User: How does a small helical protein grip a site where aromatic rings, bare glycine backbone and charged side chains lie side by side? The target is a protein-tyrosine-phosphatase from Pseudomonadota.

Target sequence: MRVLFVCLGNICRSPTAEAVLRQRLQQAGLAERIEVDSAGTGDWHVGKAPDPRTQEAASRRGYDLSGLRGRQVSADDFSRFDLVLAMDGANLRDLQRMRPAQARGELDLYLRRYDLAVDEVPDPYYGGTEGFEQVLDLLEQASDALLIELKGRL

Starting 89-residue minibinder: SEEERRKYFLKFIEKLAKRFEEDFRKNRKKFKSDEDKEKLAKKFAEEYAKEFKEEFEKNTDDKKLYYRMYAELNKQFKKVASKFGIPPV

Here is the predicted structure of the unmutated complex.
Amino acid sequence: MRVLFVCLGNICRSPTAEAVLRQRLQQAGLAERIEVDSAGTGDWHVGKAPDPRTQEAASRRGYDLSGLRGRQVSADDFSRFDLVLAMDGANLRDLQRMRPAQARGELDLYLRRYDLAVDEVPDPYYGGTEGFEQVLDLLEQASDALLIELKGRL
Amino acid sequence: SEEERRKYFLKFIEKLAKRFEEDFRKNRKKFKSDEDKEKLAKKFAEEYAKEFKEEFEKNTDDKKLYYRMYAELNKQFKKVASKFGIPPV
Repeated sequence: MRVLFVCLGNICRSPTAEAVLRQRLQQAGLAERIEVDSAGTGDWHVGKAPDPRTQEAASRRGYDLSGLRGRQVSADDFSRFDLVLAMDGANLRDLQRMRPAQARGELDLYLRRYDLAVDEVPDPYYGGTEGFEQVLDLLEQASDALLIELKGRL
Repeated sequence: SEEERRKYFLKFIEKLAKRFEEDFRKNRKKFKSDEDKEKLAKKFAEEYAKEFKEEFEKNTDDKKLYYRMYAELNKQFKKVASKFGIPPV
């Protein structure tokens, strides 16, 4: 089972989603059975570490993002990953355009799939400190629900 | 009403986006690199996000509305930043 999180730049939202789920998988003893990764629809930040503000907020909650590097989504991702989860509607639309007709993996909007109070993870880039905390709050809630689904699919 | 609050905050966000744009115009000749533009954008955006949060909390504790309006604020700031050549994230 392979899960891919996708946002625009792969430096704020999707690397956070990756780290949050990876920690839950480790705590549940599932880290060797379920692979998690993240990528961006754009290429502007390929090879870059996550945004320092994202790293600081995540670190306060025990998530280490420092080893993650941005990469761009490729067509192969839609077959390699069983579940591709977009952070917002723009990400989803871009992924729908990129997706090959023969792709086998599921593509969905992360927060909507798990019926959170809001459908989209807001881009925190032009917000203050609280924007990065809000991203973490939403991603933690969605990750708890996703873990339940992943356990049922094993 | 929720509709009246939504309209209020959309107008408030519009004002903040105009001020954000004016900050770029005032500082246009200081930019020597994309890094300089990004640093300034982050600084001003943080100040306006704090102002928005304070105004929101004076009016309501509706978290669902807060998330929606915060997303709109960021969307409008992205539009402004793109006018000045700042790469998206």

Reply: It has to cover nonpolar surface while leaving buried polar groups with partners. Initially, the binder's second and third helices lie against the target's P122 to G128 loop and the following helix, while its tail reaches target W44. Every structure and binding effect discussed here is computed, not measured.

User: Would one expect the variant with binder substitutions F20->Y and A45->L to bind less well than the starting design?

Reply: Yes, weaker binding is predicted. Originally, A45 in helix 2 rests against target Y126, which F20 in helix 1 only grazes. The variant cannot be placed reliably on the target. Leucine may crowd the loop, though the added hydroxyl at 20 could also matter.

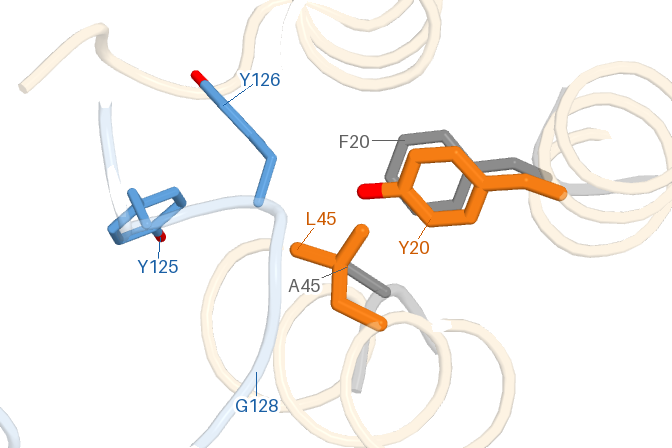
A45->L and F20->Y near target Y125, Y126 and G128, with old side chains gray, new ones orange and target residues blue. The close-ups each come from a single predicted structure, whose polar contacts are dashed; some don't hold up in repeat predictions, and the text doesn't count them.

User: If we swap in Y70->W and I86->R, does the binder hold on any differently?

Reply: Not really; the predicted hold is the same. Y70 in helix 3 covers target P122, G127 and G131. Tryptophan keeps the glycine contacts, while binder A71 takes up the proline. In the tail, arginine gives up isoleucine's faint touch on target Y126. Either flat ring seems suited to lying over glycines.

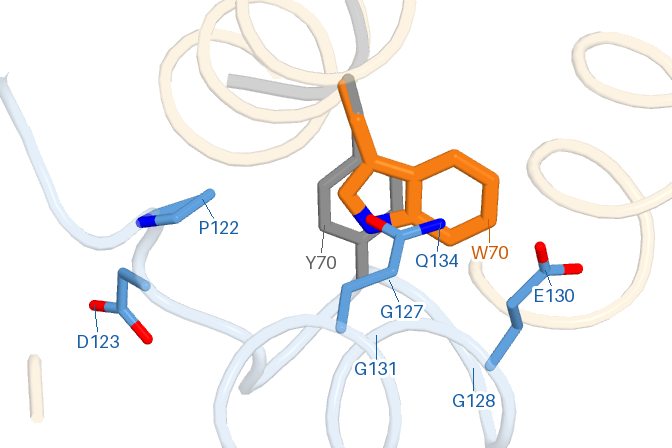
Y70->W beside target P122, G127 and G131.

User: Would A49->K with Y70->N make a stronger or a weaker candidate?

Reply: Weaker, the prediction suggests, with no dependable bound arrangement. Both original residues touch target G127, A49 doing so from helix 2. Losing the ring could uncover the loop, or a long lysine could obstruct it; the pair leaves this unresolved.

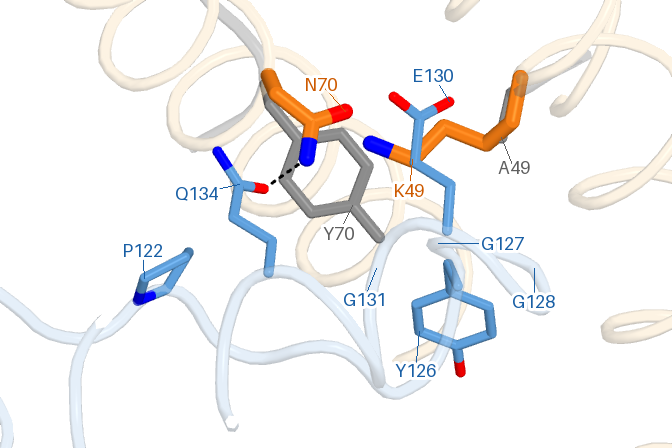
Y70->N and A49->K near target P122, G127 and G131.

User: What happens to affinity when A41->K is introduced?

Reply: Predicted affinity falls. A41 in helix 2 just brushes target Y126, and with lysine the model finds no convincing complex. A long, charged side chain probably fits poorly so near that ring.

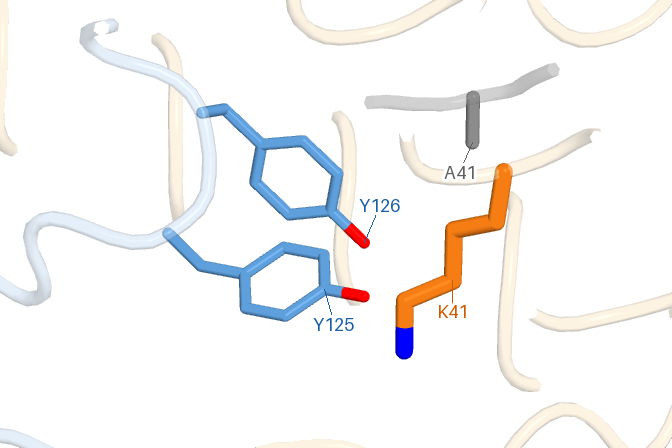
A41->K beside target Y125 and Y126.

User: After A49->G and F77->W, does binding go down?

Reply: No, it is predicted to stay level. Glycine loses alanine's contact with target G127, while tryptophan in helix 3 meets target Y126 as phenylalanine does. Binder E46 gains hydrogen bonds to target T129, but binder K42 loses its salt bridge to target D51. These and other shifts may offset one another.

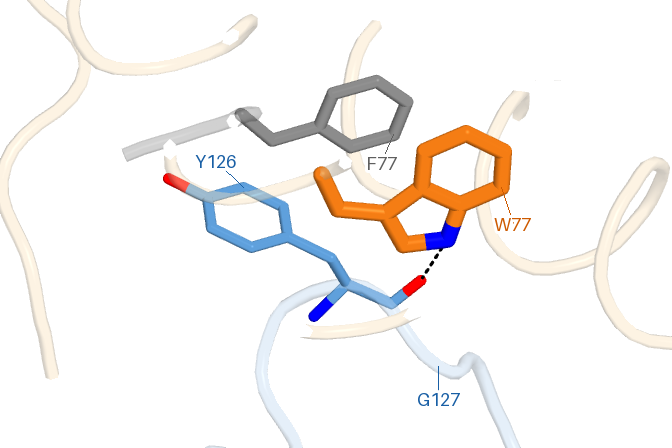
F77->W beside target Y126 and G127.

User: Would one expect K42->N to bind less well than the running best, still the starting design?

Reply: No, comparable binding is expected. K42 in helix 2 pairs with target D51 and leans on target Y125, but also lies against the positive target R53. Asparagine instead hydrogen-bonds to that arginine, and binder E46 gains a bond to target T129. Relief from repulsion plausibly balances the lost salt bridge.

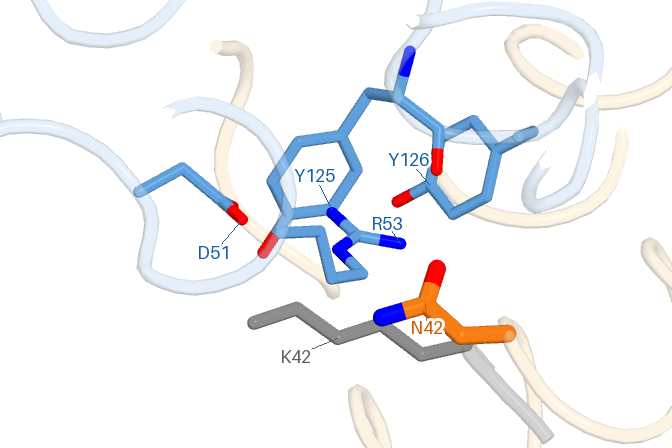
K42->N among target D51, R53, Y125 and Y126.

User: Do N74->S and V89->Q change the binder's hold?

Reply: Yes, it is predicted to hold on better. Serine in helix 3 preserves asparagine's hydrogen bond to the target D123 backbone, while shedding its packing against target D123 and Y126. At the tail's end, glutamine loses valine's contacts with target G9 and Y125. Binder E46 now bonds to both backbone and side chain of target T129, although binder K42 parts from target D51. The binder may be settling differently, but neither substitution can be credited alone. Both enter the running best.

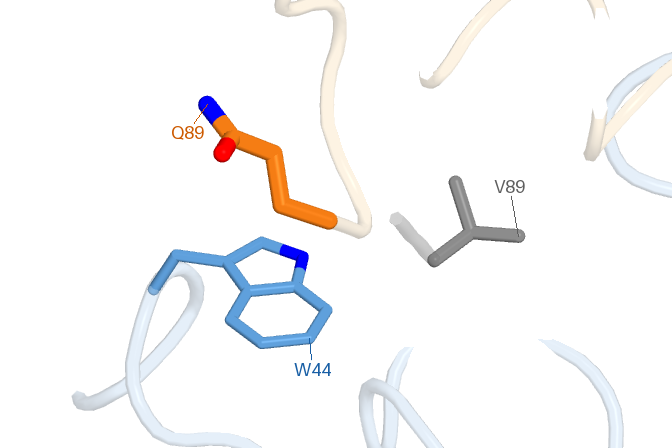
V89->Q near target W44, with the old binder laid onto the new pose.

User: Is the A41->V variant a stronger or a weaker candidate?

Reply: Neither; it is predicted to be equivalent. A41 now sits against target Y126, as does valine, and binder K78 regains contact with that ring. Given the lysine result, this position seems to accept compact nonpolar groups. Alanine stays.

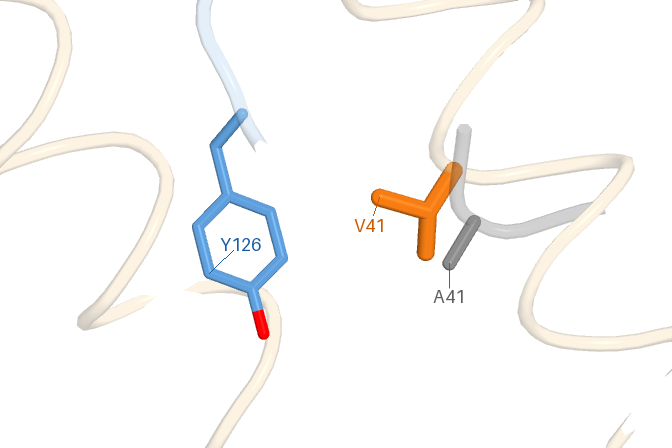
A41->V beside target Y126.

User: What does A45->G do to affinity?

Reply: Computed affinity rises, and glycine joins the running best. Alanine presses on target Y126, whereas glycine only skims target Y126, G127 and G128. Glycine usually costs helix stability, but removing the methyl may let the loop nestle closer. That would also fit the weaker prediction for the variant containing leucine here.

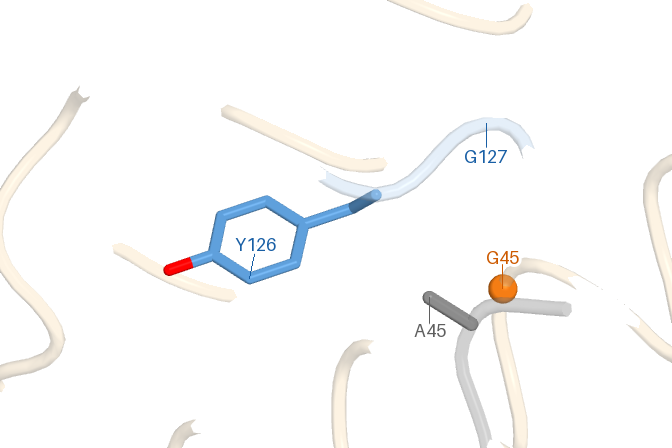
A45->G beside target Y126 and G127.

User: Does binding drop after K63->R?

Reply: No, modelled binding stays level. K63 in helix 3 has no persistent partner, while arginine forms a salt bridge with target D137. An exposed ion pair may barely repay the cost of displacing water. Lysine stays.

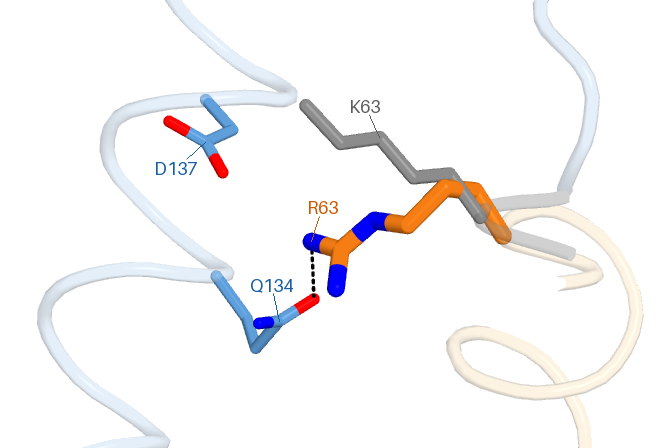
K63->R near target Q134 and D137.

User: Is the R68->W variant predicted to bind less well than the running best?

Reply: No, similar binding is predicted. R68 in helix 3 grazes target A117 and V118, and tryptophan makes fuller contact with the valine. The contacts do not explain why this brings no gain. Arginine stays.

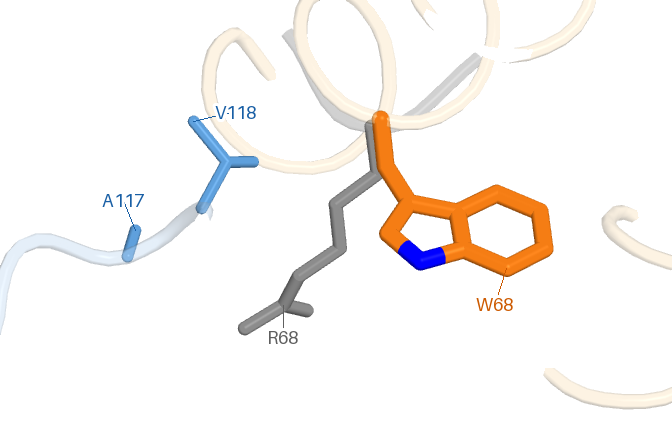
R68->W near target A117 and V118.

User: If we swap in K42->N together with F77->Y, is the hold any different?

Reply: Yes, the binder is predicted to lose hold, so neither is kept. Asparagine leaves lysine's contacts with target R53 and Y125 for target Y126, which residue 77 still touches. Binder E46 loses its bonds to target T129, and binder I86 slips off target Y126. K42->N alone is predicted to be neutral in the starting design, so the new hydroxyl is a suspect, but the surrounding binder has changed too.

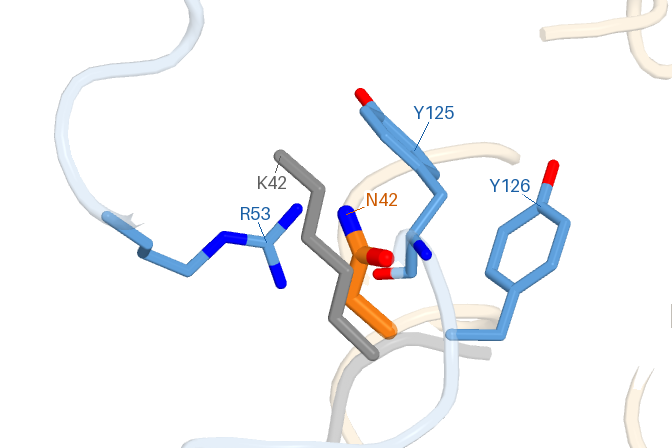
K42->N near target R53, Y125 and Y126.

User: Would K42->L with Y66->K be a stronger or a weaker candidate?

Reply: Stronger, according to the prediction, and both are carried forward. Leucine lies against target Y125 and Y126 and removes the positive charge beside target R53. In helix 3, Y66 rests on target E130 and Q134; lysine instead makes a salt bridge to E130, which binder K53 relinquishes. Binder F77 and K78 also lose some packing. Nonpolar against aromatic and positive against negative both make sense, though their contributions cannot be separated.

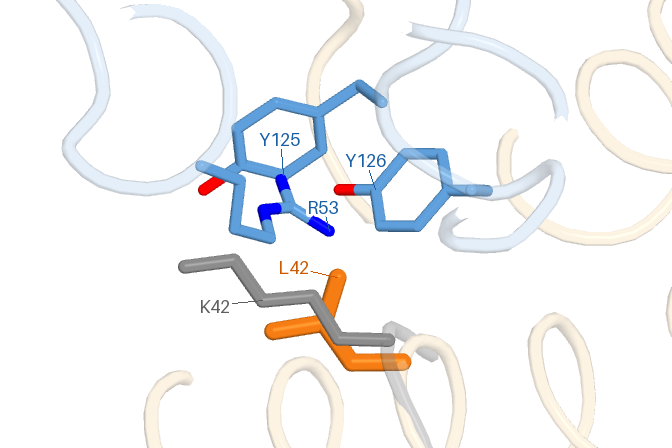
K42->L near target R53, Y125 and Y126.

User: What happens to affinity with K50->D?

Reply: Predicted affinity holds steady, and lysine stays. Neither residue at this helix 2 position consistently touches the target. Contacts shift elsewhere, including loss of the bonds from binder E46 to target T129, so those bonds alone do not seem to decide the outcome.

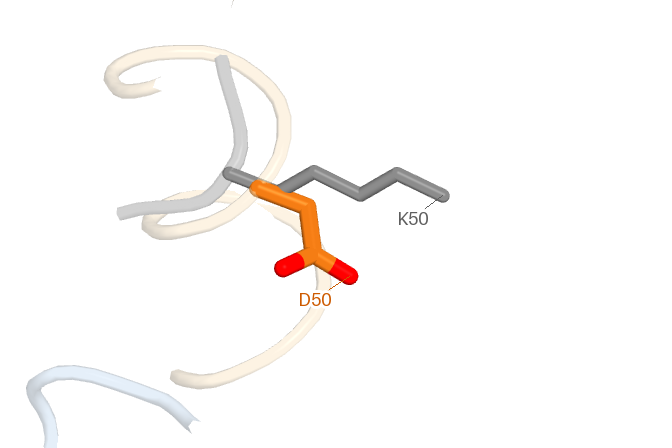
K50->D, with no target residue close enough to be drawn.

User: After E38->K and P87->K, does binding go down?

Reply: No, predicted binding goes up, and both join the running best. At 38 in helix 2, lysine retains glutamate's hydrogen bond and packing with target Y125 and also reaches target Y126. In the tail, lysine keeps proline's backbone bond to target Y126 and adds contact with target W44. Binder Q89 gains contact with Y126 as binder A81 loses it. Lysine's long hydrocarbon stem suits aromatic faces, which may help at either position.

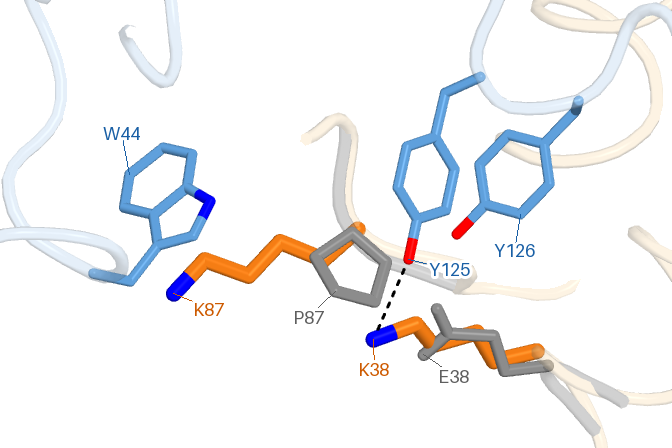
E38->K and P87->K near target W44, Y125 and Y126.

User: Would one expect A71->L to bind less well than the running best?

Reply: No; one would expect better binding, and leucine is kept. Alanine in helix 3 scarcely reaches target V118 and P122, while leucine packs against both and against target E120. It probably fills a largely nonpolar gap, outweighing the close approach of binder K78 to the like-charged target R13.

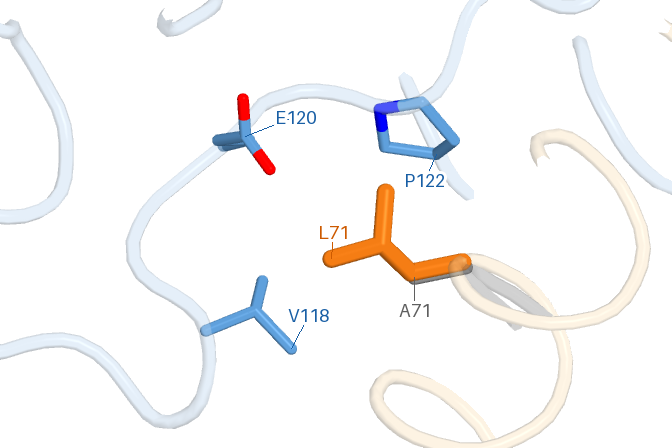
A71->L beside target V118, E120 and P122.

User: Which design is best overall?

Reply: The one combining E38->K, K42->L, A45->G, Y66->K, A71->L, N74->S, P87->K and V89->Q. Its predicted binding is far better than the starting design's, and its interface is modelled with confidence.

Final sequence: SEEERRKYFLKFIEKLAKRFEEDFRKNRKKFKSDEDKKKLALKFGEEYAKEFKEEFEKNTDDKKLKYRMYLELSKQFKKVASKFGIKPQ

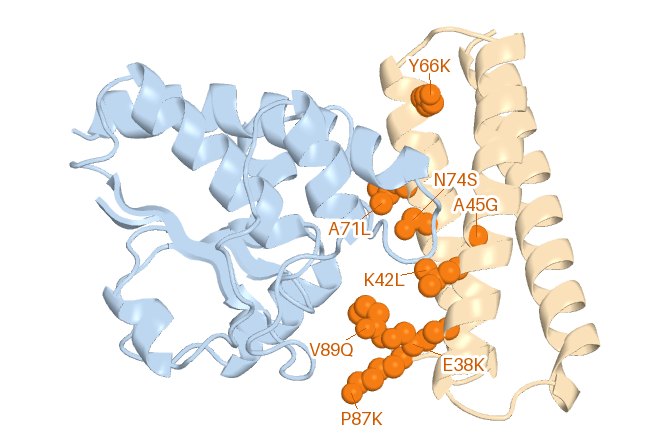
The whole final complex, with the target pale blue, the binder pale orange and side chains that differ from the start as orange spheres.

User: What does this target want from a binder?

Reply: The predictions favor a close fit around target Y125 to G128: glycine at binder 45, a compact nonpolar residue at 41 and an aromatic ring at 70. They also favor leucine at 71 against target V118 and P122. Only the gains at 45 and 71 come from single substitutions.

Paired substitutions support leucine at 42 and lysines at 38 and 87 against the target's aromatic rings, lysine at 66 facing target E130, and serine at 74 bonding to the target D123 backbone. In the final model, binder E46 bonds to target T129, binder Y67 to target D137 and Q141, and binder K75 and K78 pair with target E120 and D123, though none of these is varied directly.

The predictions argue against lysine at 41 and, less certainly, against bulk at 45, lysine at 49, loss of the ring at 70, or asparagine at 42 combined with tyrosine at 77. Extra contacts from 63 or 68 bring no predicted gain.